# Substitutions in a helical minibinder against a Pseudoalteromonas adhesin domain

The binder covers a strand-and-loop surface rich in valine and glycine, bordered by acidic side chains, on an adhesin domain-containing protein from Pseudoalteromonas. All structures and binding effects here are computed, and none is measured at the bench.

Target sequence: MKHTLLALASALVISQSVFADEQRSISKTFSQGASHELAIEFPVGQLDIQTTEGDNIEINVVLKPKTDDSWFSKNVELDKIEIESKQRGSELYLTIDNDEIQQEWSVKVPKSMALDIELGVGNVEVESLANSADIEVGVGKVRINSHENDFRSIALESGVGKSHIKGFENNIEYTKNMVSSDMKYRGQGQYTIKVEVGVGDAKFEKI

Starting binder, 73 residues: NKTIEEYIELVEKGLKQLDKAKRIYRRILKEDKDLSKEERREIERQLRIYERQERRLEKAYKMLLKLKEKQNQ

Folding the sequences together gives this model.
């Protein structure tokens, strides 16, 4: 057998037993290969994304009981939970479709990939974004920073809450309408950013 | 980091605020005889945004309530 597990989504399961908590870590590495887009969808938790210069997608997920009351998670068999992966043309789609636990995703992704993210409840943070992104959060926050100014458009929308784009002096349009807000930047670049948050804040910062 | 209960509170407040905003705009559409065509279109666009975000919040609410029930077992 070749050591090409990176191309086929190698599942490295790390079962971690801590005396006060039942939690588990999952680590997987995918090769970017022909993929141009990474899609991540899960119901509840946190997603931290950091872009890299490499060509590997590195996924670490911590599955843990909610907060200080871990007893409701005892009925979930953590060792049976897996990251579901599908290659859909140029898109690599990753999910853990389990809404009975909190999921903490730490992702390192090639900066050349676009992002498509859907999270029901929680926070999304993206560091050093260098491509397009489409992010939807039901309740929580989205925070993106980027060193790039190569954007055709950045559009942030919050149904109830704040939308804020920092780091561009011109071509900003802000609308506050009763409880909702949106903020848009129109530029000359090639990438598009779209963020929608139901309740909570959306922020993009050019740094 | 927020607890389940804090997220539930945020969703309930958000749903109430969206409901109030929708009722205000629906009343304006029904009762304001001086509304221009452009003003009407903008209000209708805003109502569609509120309805989309309401559906997103209702989905999140169901997940949070499910988690809360598990927490209490």
């Amino acid at each position: 057998m070749k050591h090409t597990l990176l191309a086929l989504a190698s599942a490295l399961v790390i079962s971690q037993s801590v005396f006060a908590d039942e939690q588990r870590s999952i680590s997987k590495t995918f090769s970017q290969g022909a993929s141009h887009e990474l899609a991540i969808e899960f119901p509840v938790g946190q997603l931290d994304i950091q872009t890299t210069e490499g060509d590997n997608i590195e996924i670490n997920v911590v599955l843990k009981p909610k907060t200080d009351d871990s007893w409701f998670s005892k009925n979930v068999e953590l060792d049976k939970i897996e990251i579901e992966s599908k290659q859909r043309g140029s898109e690599l789609y990753l999910t853990i479709d389990n809404d009975e636990i909190q999921q903490e995703w730490s992702v390192k992704v090639p900066k050349s990939m676009a992002l498509d993210i859907e999270l029901g409840v929680g926070n999304v943070e993206v560091e050093s974004l260098a491509n397009s992104a489409d992010i939807e959060v039901g309740v929580g926050k989205v925070r993106i920073n980027s060193h790039e100014n190569d954007f055709r458009s950045i559009a942030l929308e919050s149904g109830v809450g704040k939308s804020h784009i920092k780091g561009f002096e011109n071509n900003i349009e802000y609308t506050k309408n009763m409880v909702s807000s949106d903020m848009k930047y129109r530029g000359q670049g090639q990438y598009t950013i779209k963020v929608e948050v139901g309740v909570g804040d959306a922020k993009f910062e050019k740094i | 980091n927020k607890t389940i209960e804090e997220y539930i509170e945020l969703v309930e407040k958000g749903l109430k605020q969206l409901d109030k905003a929708k009722r205000i705009y629906r009343r304006i559409l029904k009762e304001d005889k001086d509304l221009s065509k452009e003003e009407r279109r903008e209000i209708e666009r805003q109502l569609r945004i509120y309805e989309r975000q309401e559906r997103r919040l209702e989905k999140a609410y169901k997940m949070l309530l499910k988690l809360k029930e598990k927490q209490n077992q």

The binder's first helix lies against target Val121, Val139, Val160 and Met178. Its second runs from target Asn177, past Glu157, Glu196 and Glu136, to Asp99 and Glu100. Substitutions are always in the binder, and each mutant is compared with the parent, the best design up to that point.

## Gln71 to Glu

Gln71, in the second helix, only grazes target Thr67 and Asp69. The substitution leaves the binder's predicted hold about as it was. Glu71 brushes target Lys66 and Asp69, probably too lightly for its charge to matter. The parent stays.

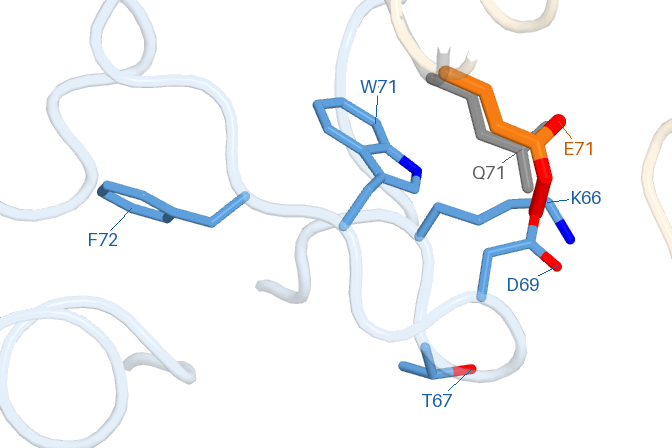
Gln71 to Glu, with the old side chain gray, the new one orange, and target residues including Lys66, Thr67 and Asp69 blue. Dashes in these pictures mark polar contacts in a single prediction; a bond that most other predictions lack is treated as absent in the text.

## Leu10 to Met and Ala60 to Pro

Leu10, in the first helix, rests on target Val139, while Ala60, in the second, skims Gly120, Val121 and Val139. This mutant is predicted to be a better binder and becomes the parent.

Met10 reaches target Val199 as well as Val139. Pro60 makes only light contact, and binder Tyr25 loses its hydrogen bond to target Asn177. Methionine's flexible chain may cover the valines better, though either substitution could be responsible.

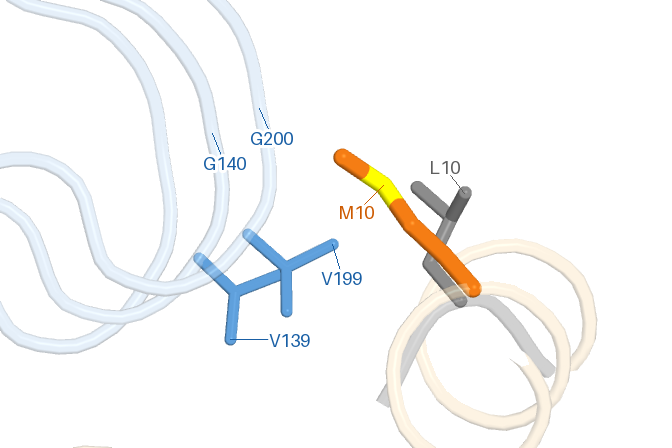
Leu10 to Met beside target Val139 and Val199.

## Ala21 to Ile, Arg56 to Thr and Met63 to Ile

Ala21, in the first helix, touches target Met178. In the second, Arg56 forms salt bridges with target Glu136 and Glu196, and Met63 lies against Pro43, Val44, Asp99 and Val121. The predicted outcome is a loss of affinity, so the parent stays.

Ile21 still meets Met178, Ile63 keeps only Asp99, and Thr56 has no lasting contact. Short, neutral threonine cannot replace the salt bridges, a plausible cost that is not tested separately.

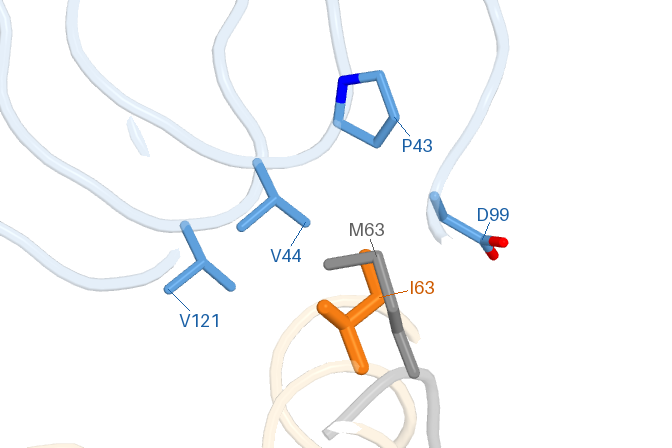
Met63 to Ile near target Pro43, Val44, Asp99 and Val121.

## Gly14 to Val, Tyr50 to Glu and Arg56 to Lys

Gly14, in the first helix, sits lightly against target Val160 and Val199. Tyr50, in the second, hydrogen-bonds to the backbone of target Asn177 and leans on Met178, while Arg56 pairs with Glu136 and Glu196. Together the substitutions badly hurt predicted binding, and they are dropped.

The mutant cannot be placed reliably on the target, so its contacts are unknown. Valine may crowd the interface, glutamate removes an aromatic ring, and lysine has fewer hydrogen-bonding options than arginine. Any of these could contribute.

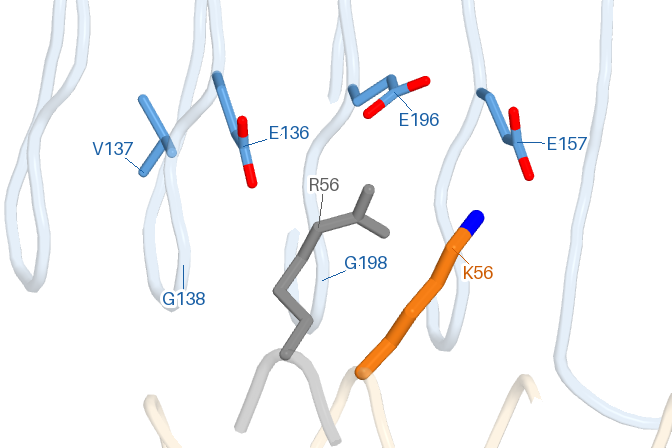
Arg56 to Lys, with target Glu136, Glu157 and Glu196.

## Tyr7 to Ile and Leu64 to Val

Tyr7, in the first helix, covers target Val121 and Val139, and Leu64 meets Val121 from the second. The modelled interaction suffers, and the parent stays.

Both smaller side chains only just reach Val121, and binder Met10 loses its packing against target Val139 and Val199. This patch seems to need reach as well as hydrophobicity.

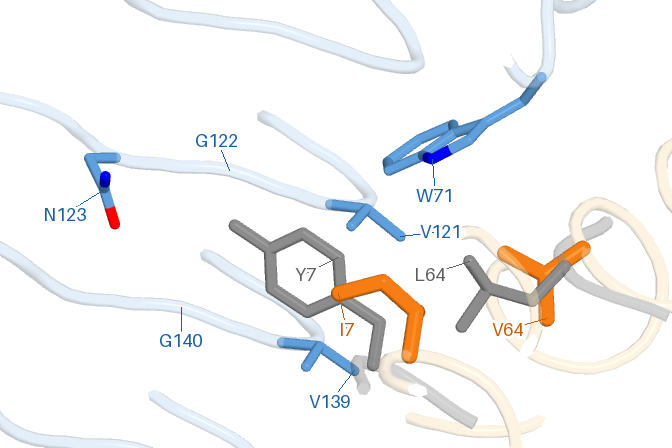
Tyr7 to Ile and Leu64 to Val around target Val121 and Val139.

## Met10 to Pro

Met10 spans target Val139 and Val199. The mutant is expected to bind less strongly and is set aside.

Pro10 merely grazes Val199, and binder Gln53 loses its hydrogen bond to target Glu157. Proline probably falls short of the valines and, lacking a backbone NH, may also disturb the helix.

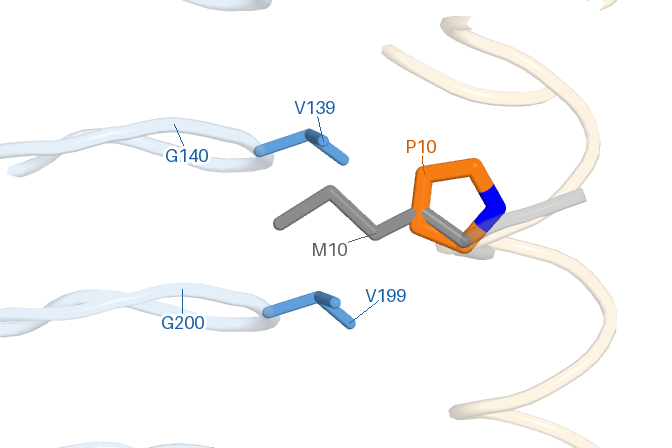
Met10 to Pro beside target Val139 and Val199.

## Asn1 to Ser

Asn1, at the binder's amino terminus, brushes target Gln46 and Asn123. Serine leaves the computed hold essentially unchanged. It makes no persistent contact, suggesting that the tip contributes little. The parent stays.

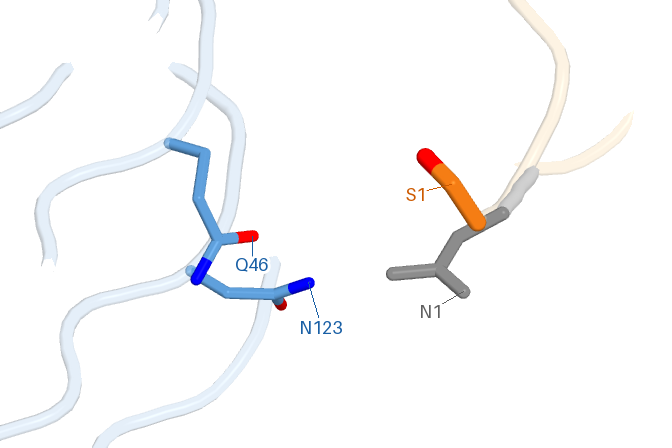
Asn1 to Ser near target Gln46 and Asn123.

## Thr3 to Ser, Gln53 to Asn and Met63 to Val

Thr3, in the opening loop, has no regular target partner. Gln53, in the second helix, hydrogen-bonds to target Glu157 and rests on Gly159, while Met63 touches Pro43, Val44, Asp99 and Val121. This mutant is modelled as a better binder and becomes the parent.

Ser3 stays free, Asn53 keeps only Gly159, and Val63 keeps only Asp99. Binder Lys66 gains a salt bridge to target Glu100, and the hydrogen bond from binder Tyr50 to target Asn177 moves off the backbone. With the substituted residues touching less, the contacts do not readily explain the gain.

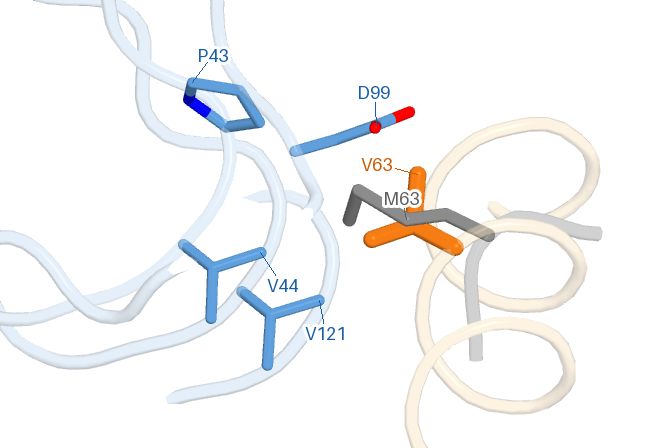
Met63 to Val near target Pro43, Val44, Asp99 and Val121.

## Tyr7 to Ser and Ala21 to Met

Tyr7 lies on target Val121 and Val139, and Ala21 on Met178. The prediction is a large loss of affinity, and the parent stays.

Neither new residue holds a contact. The binder shifts, with its Ile24 and Tyr25 leaving target Met178 and its Tyr50 leaving Val179. Serine likely uncovers the valines, while methionine may be too long for its space; the two effects cannot be separated.

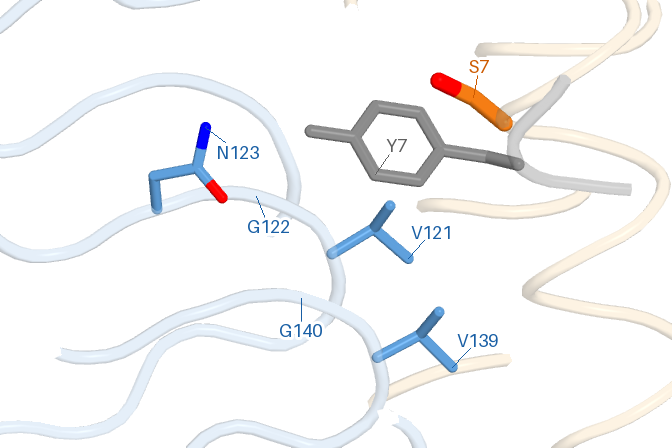
Tyr7 to Ser beside target Val121 and Val139.

## Met10 to Leu, Asn53 to Gln and Pro60 to Ala

Met10 contacts target Val139 and Val199, Asn53 contacts Gly159, and Pro60 contacts Gly120. Restoring the starting residues greatly hurts predicted binding, so the parent stays.

Leu10 retains both valines, and Gln53 adds hydrogen bonds to target Glu157 and the backbone of Val197 and Gly198. Ala60 only skims the surface. Binder Gln46 loses its hydrogen bond to target Asn177, and binder Tyr50 its packing on Asn177 and Val179. These mixed changes do not account for so large a loss.

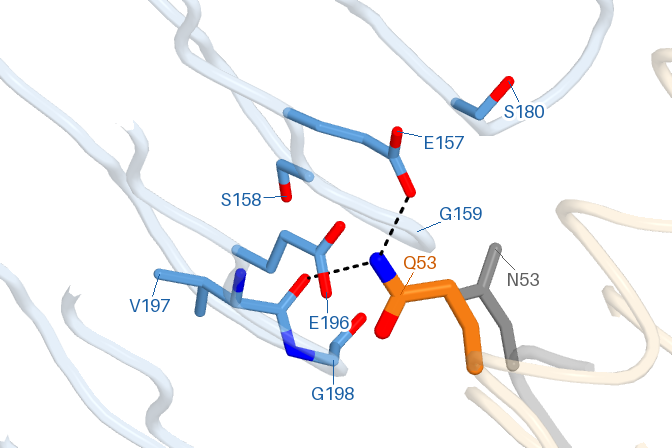
Asn53 to Gln among target Glu157, Gly159, Val197 and Gly198.

## Val63 to Leu and Lys70 to Leu

Val63 touches target Asp99, and Lys70, late in the second helix, forms a salt bridge with Glu100. The computed interaction is largely unaffected, and the parent stays.

Leu63 adds target Pro43 and Val44, Leu70 rests against Glu100, and binder Arg56 loses its salt bridge to target Glu136. Added packing may offset the lost charge pairs, or neither may matter much.

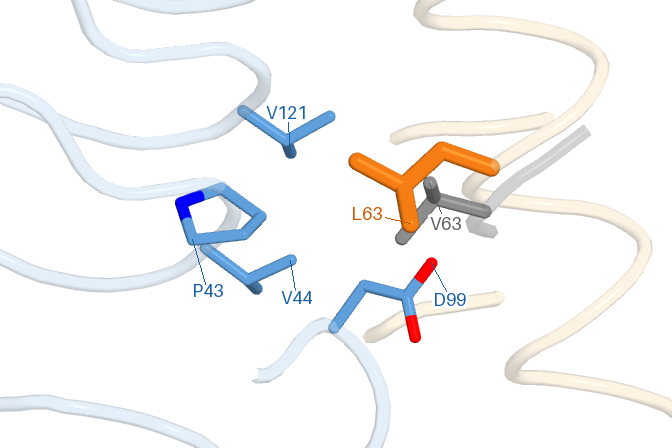
Val63 to Leu near target Pro43, Val44 and Asp99.

## Ile4 to Leu

Ile4, early in the first helix, leans on target Lys66. The mutant is expected to bind about as strongly. Leu4 gives up that contact, which therefore appears dispensable. The parent stays.

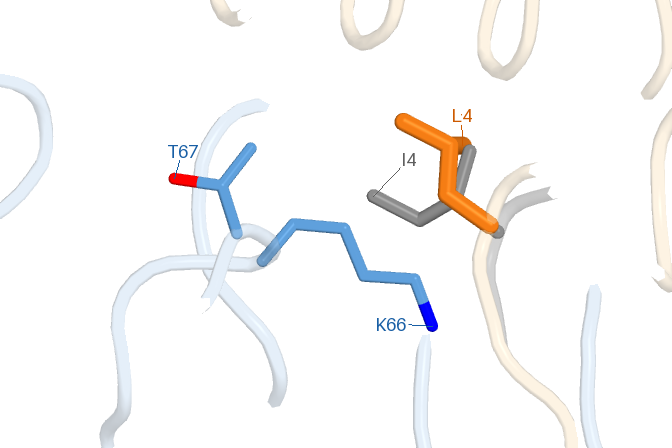
Ile4 to Leu near target Lys66 and Thr67.

## Lys70 to Arg

Lys70 pairs with target Glu100. Arginine leaves the predicted hold much as it was. It keeps the salt bridge and adds packing against Glu100, so either positive side chain seems to serve. The parent stays.

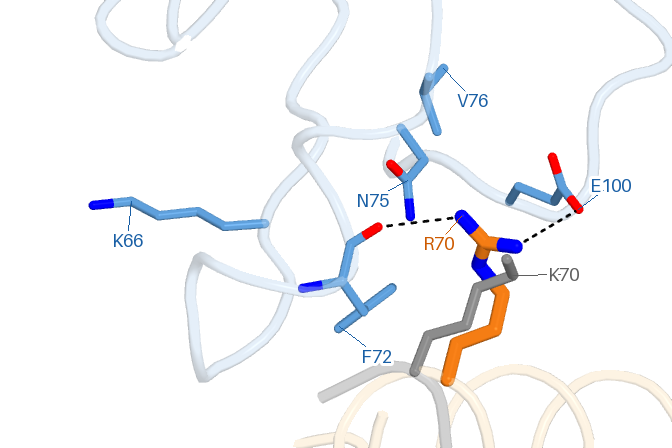
Lys70 to Arg beside target Glu100.

## Leu18 to Phe

Leu18, in the first helix, sits against target Val160 and Val179. The mutant is predicted to be a better binder and becomes the parent.

Phe18 keeps both valines and extends to target Gly159. Binder Gln17 now touches target Val179, binder Asn53 hydrogen-bonds to Glu157, and binder Arg56 adds packing on Glu136. The flat ring probably suits the backbone that glycine leaves exposed.

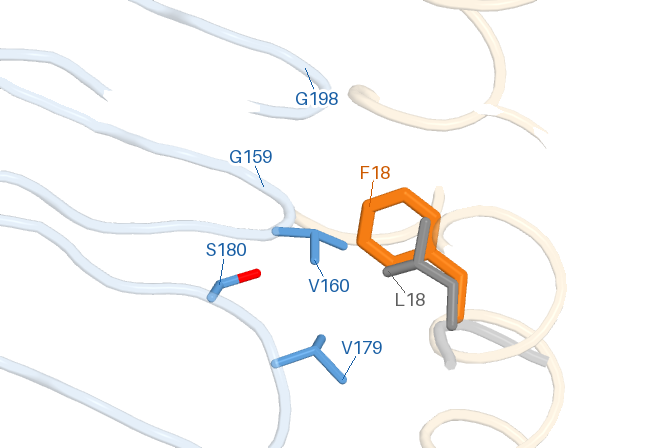
Leu18 to Phe against target Gly159, Val160 and Val179.

## Ile4 to Leu, Arg56 to Leu and Leu57 to Thr

Ile4 has no stable contact in this parent. Arg56 bridges target Glu136 and Glu196, and neighbouring Leu57 covers Gly138, Gly198 and Val199. The predicted outcome is a large loss of affinity, and the parent stays.

Leu4 touches target Trp71, Leu56 lies along Val137, Gly138 and Glu196 to Gly198 without salt bridges, and Thr57 keeps only Val199. Since Ile4 to Leu alone is neutral in an earlier parent, the lost charge and reduced hydrophobic cover are the likelier causes.

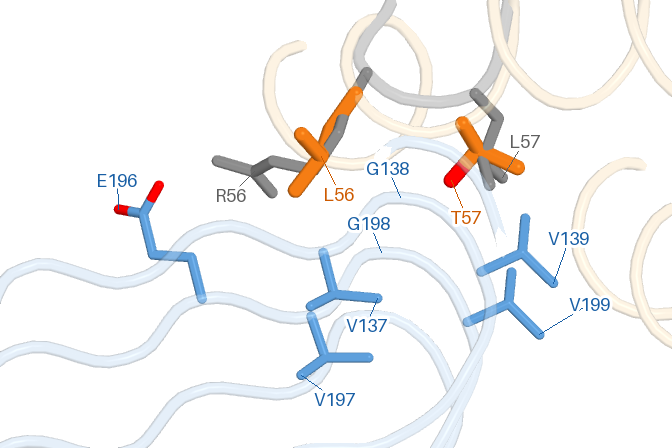
Arg56 to Leu and Leu57 to Thr near target Gly138, Glu196, Gly198 and Val199.

## The resulting design

The best design is the Leu18 to Phe mutant, which also carries Ser3, Met10, Asn53, Pro60 and Val63. Its interface is confidently modelled, and its predicted binding is far better than that of the starting binder.

Final sequence: NKSIEEYIEMVEKGLKQFDKAKRIYRRILKEDKDLSKEERREIERQLRIYERNERRLEKPYKVLLKLKEKQNQ

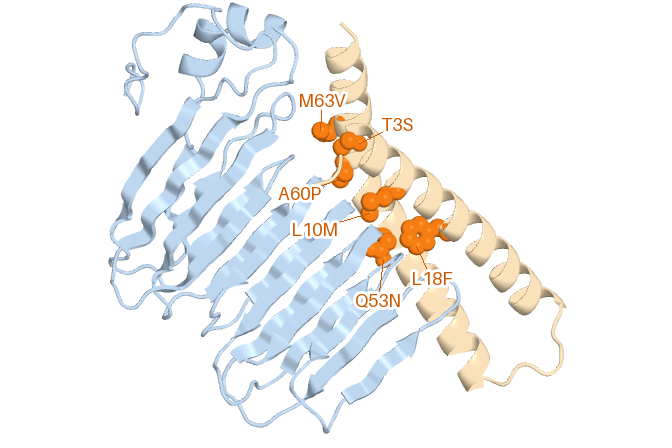
The final complex, with the target pale blue, the binder pale orange, and side chains that differ from the start as orange spheres.

## What this target wants

The predictions favor substantial hydrophobic side chains over the target's valines and glycines: binder Tyr7 and Leu64 at Val121, Met10 across Val139 and Val199, Leu57 over Gly138 and Gly198, and Phe18 by Gly159, Val160 and Val179. Phe18 is the only gain traced to a single substitution.

Along the acidic border, they favor Arg56 between target Glu136 and Glu196, since every mutant replacing it fares worse, although each carries other changes. Binder Arg52 and Lys66 supply further salt bridges, and Tyr50 meets target Asn177 with both ring and hydroxyl. Met10, Asn53 and Pro60 are best kept as a set, while positions 1, 4, 70 and 71 tolerate the replacements tried.

The models argue against proline at position 10 and, less directly, against shrinking positions 7, 57 and 64 or enlarging 14 and 21. Extra contacts alone do not ensure stronger predicted binding.